# Substitutions in a minibinder against Escherichia coli protein uvp1

The target was protein uvp1 from Escherichia coli: MIIGYARKSTHLQDVTHQVDELTKAGCEQIYHEQISRGGSKRAKNGAPELENCLKALREGDTLVVWALDRLGGSLSQVITLLDDLKKRGITFIAIKDRIDTSAPVIGEIYTHLMAIFSNFERNRNIERTRSGLAAARARGRVGGRKPSLSEDDINEMKILLADPEMTVGAVAKRFNVSRMTIYRYTTKGNHSEKINDE

The starting minibinder was: SEEEELEEKIMKIVLEEIKKGDMSDELISLFASLLKNVKNGAERFQRLIDEADDSLTDEQIEVAAEIFEKIAQ

In silico complex, binder last:
Amino acid sequence: MIIGYARKSTHLQDVTHQVDELTKAGCEQIYHEQISRGGSKRAKNGAPELENCLKALREGDTLVVWALDRLGGSLSQVITLLDDLKKRGITFIAIKDRIDTSAPVIGEIYTHLMAIFSNFERNRNIERTRSGLAAARARGRVGGRKPSLSEDDINEMKILLADPEMTVGAVAKRFNVSRMTIYRYTTKGNHSEKINDE
Amino acid sequence: SEEEELEEKIMKIVLEEIKKGDMSDELISLFASLLKNVKNGAERFQRLIDEADDSLTDEQIEVAAEIFEKIAQ
């Protein structure tokens, strides 16, 4: 069976749009969270329709969502759920993210990821997947502002890379940056130049 | 923390898959989607790639940059 789950991400996303996309994907049942506007309902207990959806799923079924973040807000929450789906023999699809765990290439790495997660997982990390830990984000970097590359620097990089005898490694060395930094600033520009607005 | 440890181990898995050289668009999308749930995931991912720079080809670095851009979207 193909079962869909829909949930507003923050507050303004149209659940109707998600339901339409899930229906187009062939979902036979669609669960969605009901959120009262007046706040009269107690919606503070997380995602009760997701729990109902997970209870309805069986081996050989497929769970379809719009995007991966509909499953949870942290990597641990998402991975824990994906691990449960894999152990139960349930296929997962995220339409927007173009994830399909039944695809041969994805299925292989998905299996490897879940195996590694199982090796690192501790029982205490699975006590609750909802709500939780509104973790403090302010890690505060000490003195670590990155040097900004100027527009002139980026333009010079692009000119140097136009020379067929120059390598990305040589340009990276010249500007004292990593090759990845070169690709980030020039491939995006090169991509745009190659993909004209024409 | 244990969450940060998991996050770093997942990022190392992504690095190992890049080194194998069989990185499809589907895998790139999967890894970027996972790392979007990591605080400062794009920056931390680049730091990991930069530390491994000497062991990566230009093509592998370019794939890593593509993943970075998709995390940052």

All structures, and all verdicts on whether binding rose, fell or held, were computed rather than measured.

## Step 1: p.Asp50Trp + p.Lys70Tyr

Binder Asp50, in helix 3, hydrogen-bonded to target Ser178, while binder Lys70, in helix 4, sat near the like-charged target Arg98. The paired change was predicted to be neutral for binding and was not kept. Trp50 lay against target Arg139 and Val142 through Gly144, hydrogen-bonding to the Gly143 backbone, while Tyr70 found no steady partner. Contacts lost by binder Phe45 and Gln46 may have offset the gain.

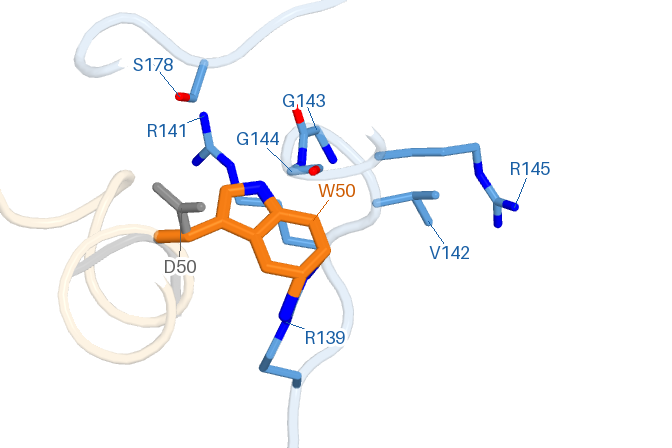
p.Asp50Trp near target Arg139, Gly143 and Ser178, with the old binder laid onto the new pose (old side chain gray, new orange, target residues blue). Each close-up shows one of several predicted models, with close polar atoms joined by dashes; some don't hold up in repeat predictions, and the text doesn't count them.

## Step 2: p.Lys9Ile + p.Ile71Leu

Binder Lys9, in helix 1, rested on target Phe120; binder Ile71, in helix 4, had no lasting contact. The computed call was that binding was down, so the starting design stayed. Ile9 still touched target Phe120 and Leu71 remained unengaged. Binder Leu27 lost target Val105 and Ile106, a possible cost that could not be assigned to either substitution.

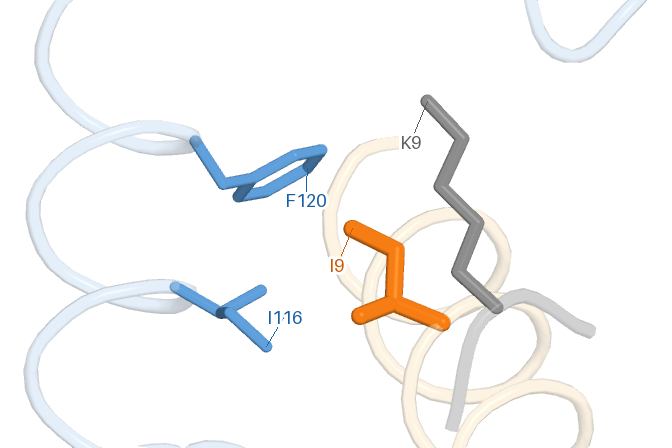
p.Lys9Ile with target Ile116 and Phe120.

## Step 3: p.Lys9Leu + p.Ile61Phe

Binder Lys9 touched target Phe120, and binder Ile61, in helix 4, met target Arg179, Met180 and Tyr183. Binding was expected to be on par with the best design so far, which was retained. Leu9 added target Ile116 and Phe61 kept the same partners, but losses elsewhere, including binder Glu17 against target Ile109, may have cancelled any benefit.

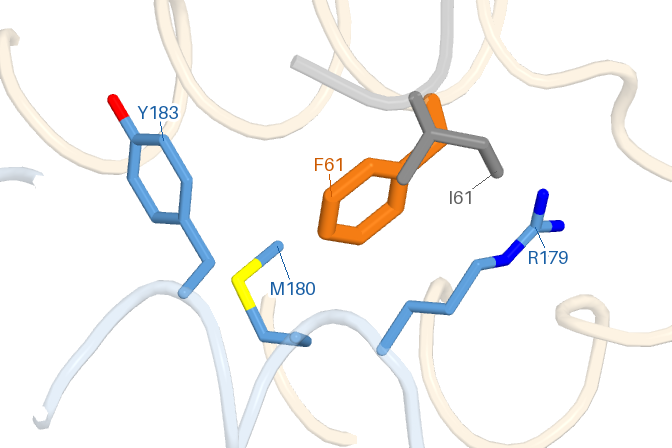
p.Ile61Phe with target Arg179, Met180 and Tyr183.

## Step 4: p.Gln46Glu + p.Glu62Lys

Binder Gln46, in helix 3, touched target Met180 and hydrogen-bonded to Thr181 and Arg184; binder Glu62, in helix 4, leaned on target Tyr183. Predicted binding stayed put, and the pair was dropped. Glu46 formed a salt bridge with target Arg184, as did Lys62 with target Glu198. Exposed charge pairs often barely repay the cost of shedding water, which may have applied here.

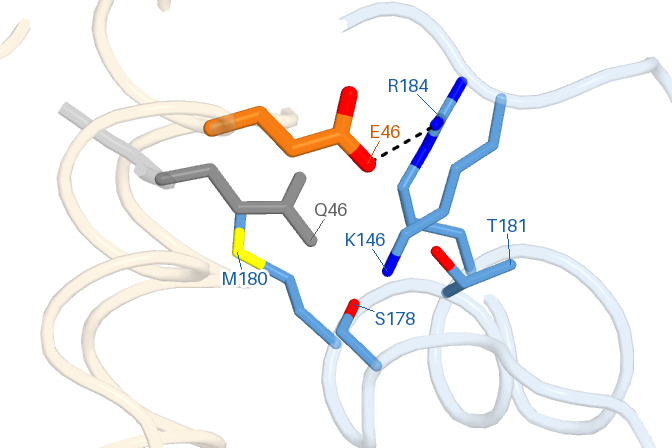
p.Gln46Glu with target Met180, Thr181 and Arg184.

## Step 5: p.Leu34Ile + p.Ile61Phe

Binder Leu34, in helix 2, nestled against target Leu68 and Leu75, and binder Ile61 against target Arg179, Met180 and Tyr183. The change hurt predicted binding and was discarded. The complex could not be modelled reliably, leaving the new contacts unknown. Since Phe61 had been tolerated in step 3, the β-branched Ile34 was the likelier cause, though it was not tested alone.

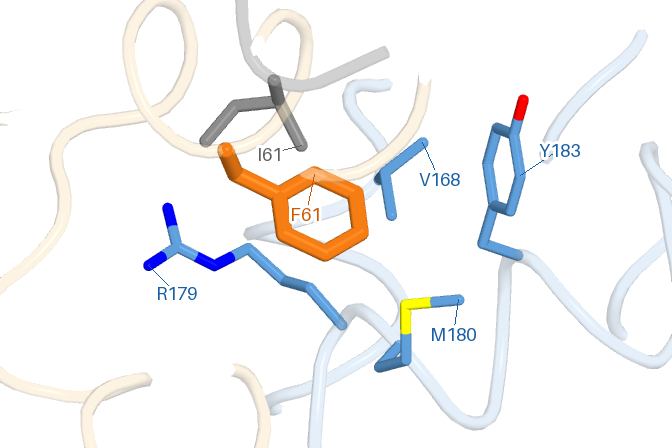
p.Ile61Phe with target Val168, Arg179, Met180 and Tyr183.

## Step 6: p.Glu4Gln + p.Lys9Val

In binder helix 1, Glu4 had no steady partner and Lys9 touched target Phe120. The call was for flat predicted binding, so neither substitution was kept. Gln4 stayed free and Val9 retained target Phe120, suggesting that this contact did not require lysine's charge.

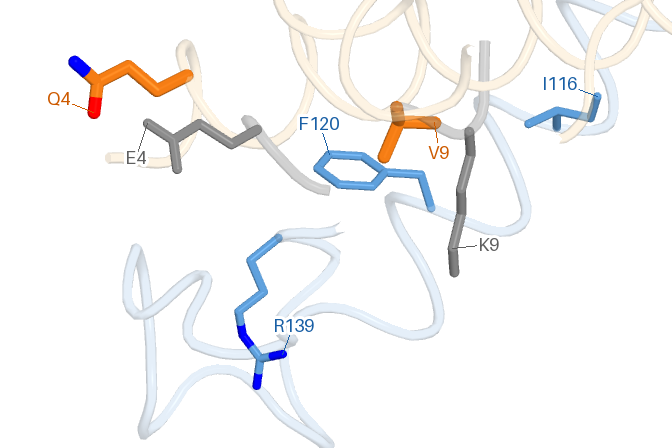
p.Glu4Gln + p.Lys9Val with target Ile116, Phe120 and Arg139.

## Step 7: p.Glu3Tyr

Binder Glu3, in helix 1, sat against target Ser76 and hydrogen-bonded to its backbone. The variant was expected to bind more weakly than the best design so far and was set aside. Tyr3 touched target Ser76 and Phe120 without that hydrogen bond, and binder Glu2 lost its salt bridge to target Arg124. Aromatic contact apparently could not replace these polar links.

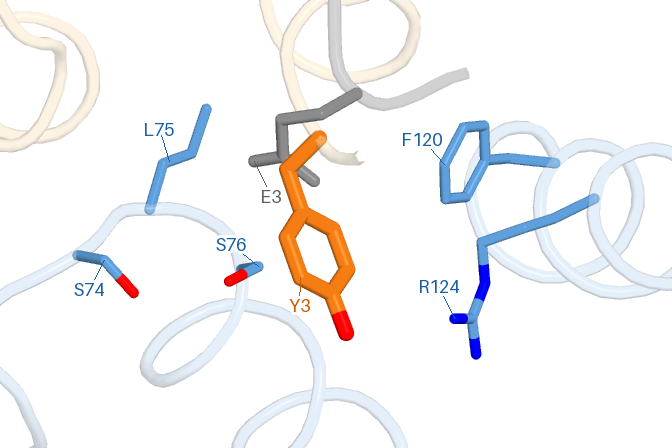
p.Glu3Tyr with target Ser76, Phe120 and Arg124.

## Step 8: p.Glu2His

Binder Glu2, in helix 1, lay against target Arg124 in a salt bridge. Predicted binding went up, and His2 was carried forward. The histidine hydrogen-bonded to target Glu121 and Arg124, while binder Glu3 gained a bond to the target Leu75 backbone. Able to both donate and accept hydrogen bonds, histidine probably suited this patch of mixed charge better than glutamate did.

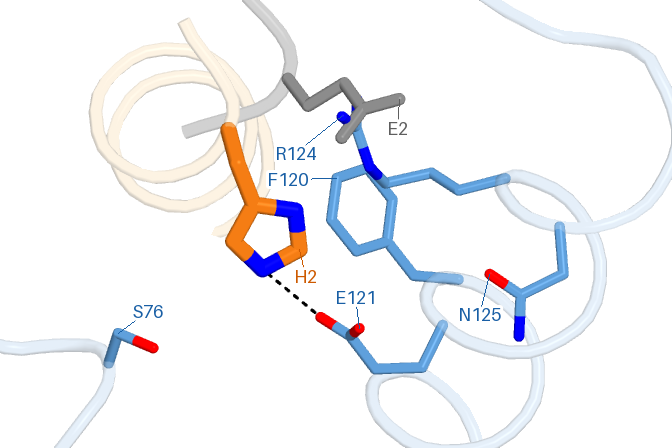
p.Glu2His with target Glu121 and Arg124.

## Step 9: p.His2Glu + p.Asp53Ser

Binder His2 bridged target Glu121 and Arg124; binder Asp53, in helix 3, held target Arg179 through a salt bridge and a backbone hydrogen bond. The change was predicted to hurt binding and was not adopted. Glu2 regained its salt bridge but lost the bond to target Glu121, and Ser53 kept only the backbone bond. Either loss could have contributed.

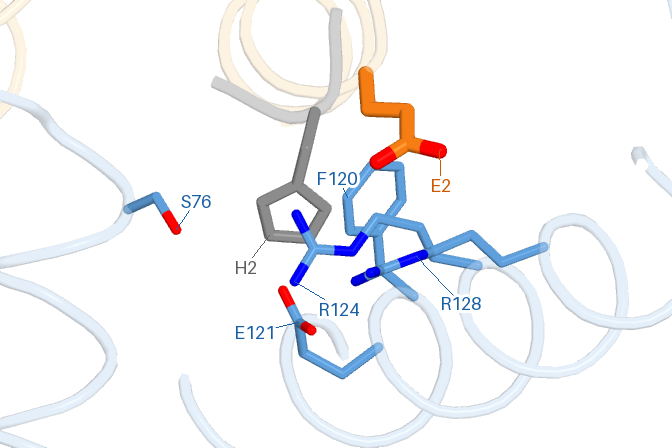
p.His2Glu with target Glu121, Arg124 and Arg128.

## Step 10: p.Leu27Asp

Binder Leu27, in helix 2, covered target Val105 and Ile109. The computed call was that binding was sharply down, so leucine stayed. Asp27 reached only target Ile109, and binder Glu3 lost its bonds to the target backbone. Pressing a carboxylate onto a hydrophobic patch probably carried a heavy desolvation cost.

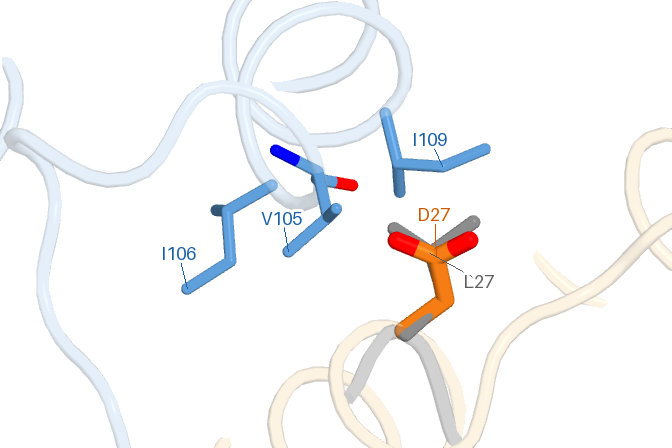
p.Leu27Asp with target Val105, Ile106 and Ile109.

## Step 11: p.Ile10Phe + p.Ile49Tyr

Binder Ile10, in helix 1, touched target Leu75, and binder Ile49, in helix 3, touched target Met180. Binding was expected to be stronger than that of the best design so far, and both substitutions were kept. Phe10 spanned target Leu75 and Phe117, while Tyr49 stayed on target Met180. The larger rings plausibly filled the hydrophobic interface better, though their contributions were not separated.

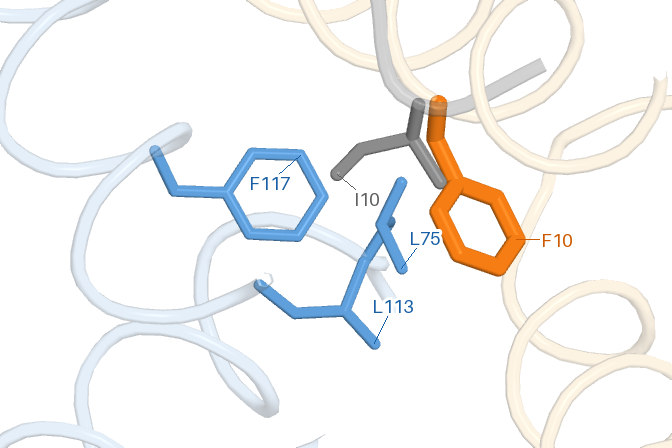
p.Ile10Phe with target Leu75, Leu113 and Phe117.

## Step 12: p.Asn37Leu + p.Ala65Leu

Binder Asn37, in helix 2, touched target Leu75 and hydrogen-bonded to the target backbone at Gly72 and Leu75; binder Ala65, in helix 4, touched target Tyr183. Modelled binding went up, making this the best design so far. Leu37 settled among target Asp69, Ser74, Leu75 and Val78, and Leu65 remained on target Tyr183. Added nonpolar surface at either or both sites seemingly outweighed the lost hydrogen bonds.

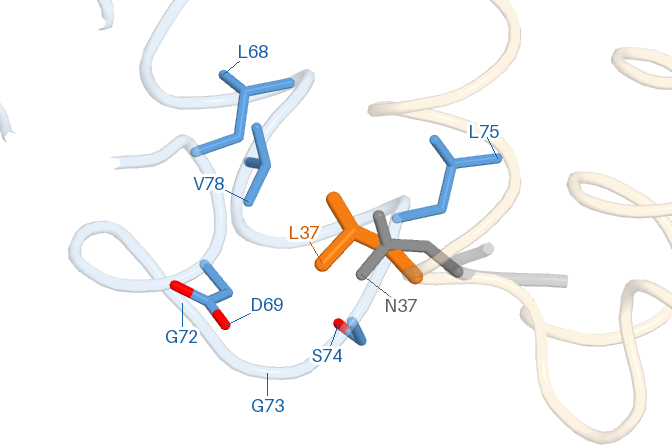
p.Asn37Leu with target Asp69, Gly72, Ser74, Leu75 and Val78.

## Step 13: p.Asp53Trp

Binder Asp53 now touched target Ser178 as well as bonding to Arg179. The change was predicted to be neutral for binding and was not kept. The binder shifted, with Trp53 lying across target Ala172, Lys173 and Asn176 through Ser178 and hydrogen-bonding to Asn176. This new surface may have merely compensated for releasing target Arg179.

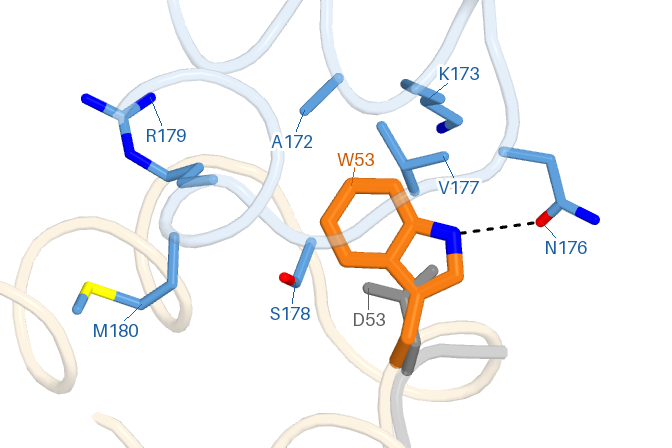
p.Asp53Trp with target Ala172, Lys173, Asn176 and Arg179.

## Step 14: p.Asp53Gln + p.Ala72Tyr

Binder Asp53 engaged target Ser178 and Arg179, whereas binder Ala72, in helix 4, had no regular partner. The computed call was flat binding, and the best design so far stood. In a shifted pose, Gln53 touched target Met180 and hydrogen-bonded to Arg184, while Tyr72 met target Glu193, Lys194 and Ile195. Old contacts seemed to have been traded for others of similar worth.

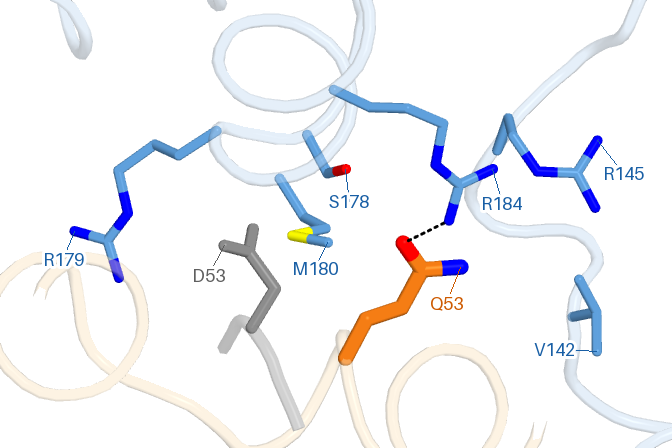
p.Asp53Gln with target Arg179, Met180 and Arg184.

## Step 15: p.Ser24Val

Binder Ser24, in a loop, only grazed target Val105. Expected binding matched that of the best design so far, so serine stayed. Val24 made fuller contact with target Val105, but losses by binder Leu6, Glu7 and Phe45 may have balanced this peripheral gain.

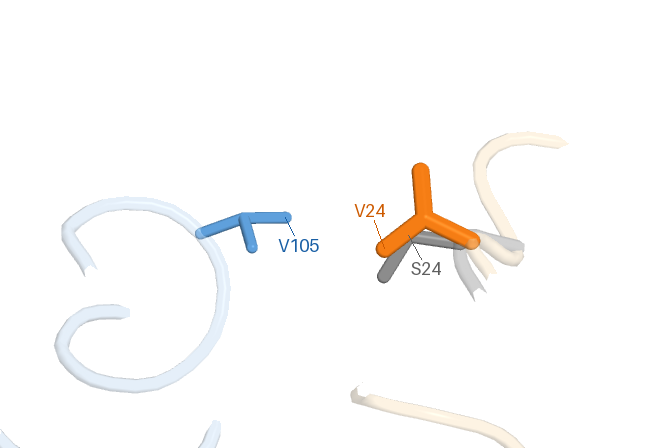
p.Ser24Val with target Val105.

## Step 16: p.Glu3His

Binder Glu3 hydrogen-bonded to the backbone of target Leu75 and Ser76. Predicted binding went down, and glutamate was retained. His3 merely brushed target Ser74 and Ser76. Like tyrosine in step 7, it probably could not mimic a carboxylate accepting hydrogen bonds from the exposed amides at the start of a target helix.

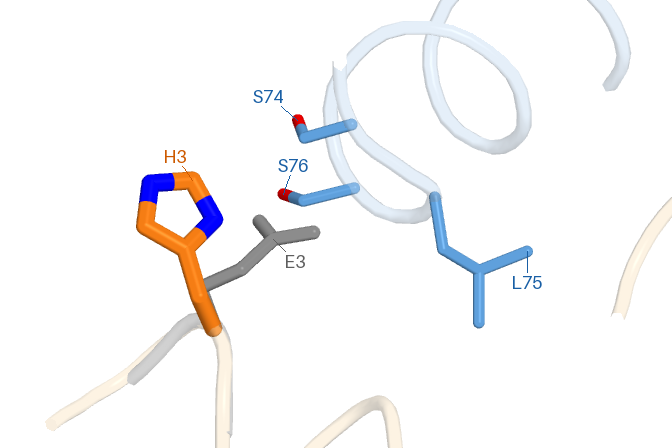
p.Glu3His with target Ser74, Leu75 and Ser76.

## Step 17: p.Glu7Ile + p.Leu30Glu

Binder Glu7, in helix 1, rested on target Leu75, and binder Leu30, in helix 2, on target Ile99 and Ile106. The change severely hurt predicted binding and was discarded. No dependable pose emerged, so contacts could not explain the result. By analogy with step 10, a charge facing those isoleucines was the likelier cause, although Ile7 could not be excluded.

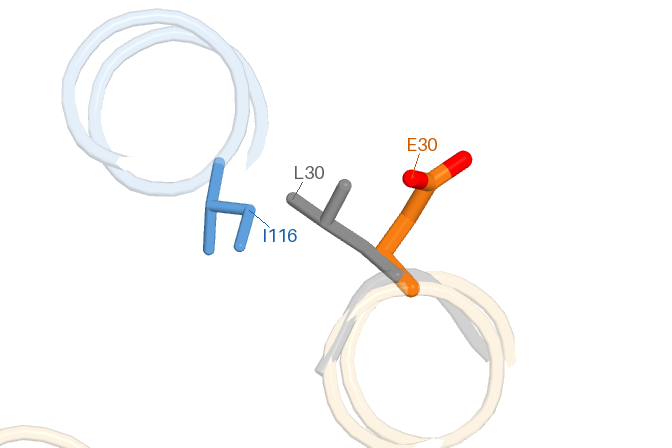
p.Leu30Glu with target Ile116, the old binder laid onto the new pose.

## Step 18: p.His2Glu + p.Gln73Arg

Binder His2 hydrogen-bonded to target Glu121 and Arg124; the binder's terminal Gln73 made no stable contact. Computed binding stayed put, and the pair was dropped. Glu2 sat near the like-charged target Glu121, and Arg73 remained free. New polar links from binder Glu8, Lys9 and Lys12 to target residues 127–129 may have compensated, suggesting that histidine's advantage depended on context.

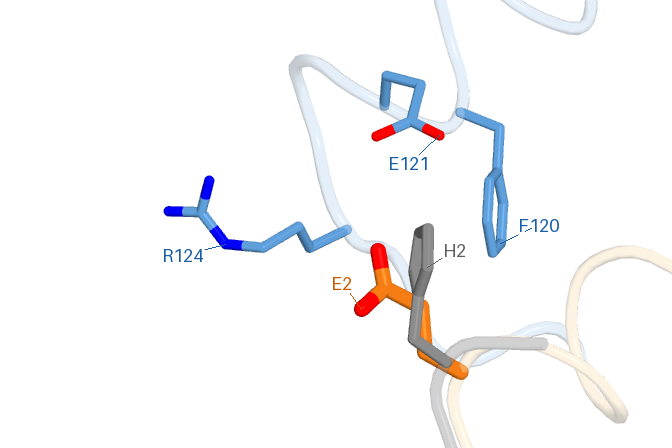
p.His2Glu with target Phe120, Glu121 and Arg124.

## Step 19: p.Lys9Leu

Binder Lys9 still leaned on target Phe120. The variant was expected to bind slightly more strongly than the best design so far and was kept. Leu9 touched both target Phe117 and Phe120, and binder Ile13 regained target Phe117. Leucine's shape may have helped, but hydrophobicity alone seemed insufficient: in earlier pairs, leucine and valine here had accompanied no predicted gain, and isoleucine a loss.

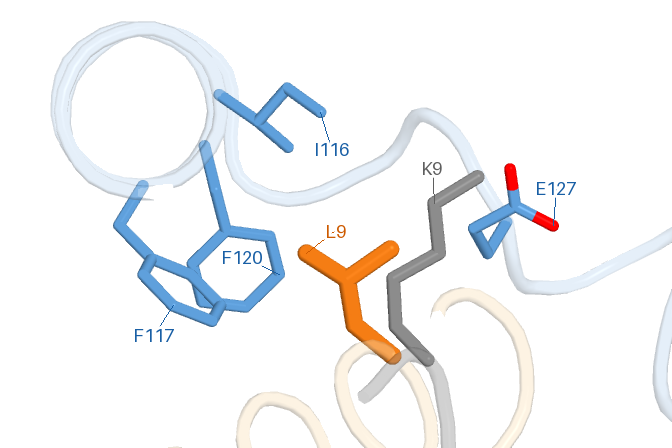
p.Lys9Leu with target Phe117 and Phe120.

## The final design

The overall best design carried p.Glu2His + p.Lys9Leu + p.Ile10Phe + p.Asn37Leu + p.Ile49Tyr + p.Ala65Leu. It was predicted to bind far better than the starting design, with a confidently modelled interface.

Its sequence was: SHEEELEELFMKIVLEEIKKGDMSDELISLFASLLKLVKNGAERFQRLYDEADDSLTDEQIEVALEIFEKIAQ

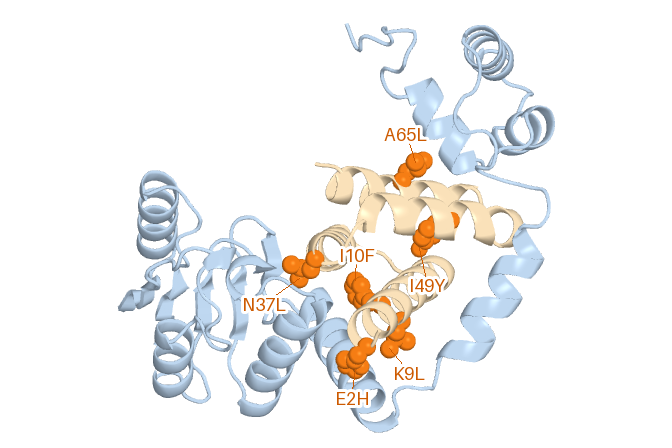
The whole final complex, with the target pale blue, the binder pale orange and side chains differing from the start as orange spheres.

## What this target wanted from a binder

The predictions favored hydrophobic coverage of two target regions. In the first, binder Leu6, Leu9, Phe10 and Ile13 covered a surface formed by target Leu75, Leu113, Ile116, Phe117 and Phe120. Alongside them, binder leucines 27, 30, 34 and 37 met aliphatic residues including target Leu68, Val78, Ile99, Ile106 and Ile109. In the second, bulky binder Phe45, Tyr49, Ile61, Leu65 and Phe68 gathered around target Met180 and Tyr183.

Among polar positions, the predictions favored glutamate at binder position 3, bonding to the target backbone, and less consistently histidine at position 2, beside target Glu121 and Arg124. Binder Asp53 and Asp58 paired with target Arg179, although position 53 tolerated alternatives when the pose shifted.

The predictions argued most strongly against acidic side chains at binder position 27 and probably 30. They also disfavored rings at position 3 and possibly β-branching at 34. Extra salt bridges or peripheral contacts brought no reliable predicted gain; the modelled improvements came mostly with larger or more hydrophobic side chains at positions already touching the target.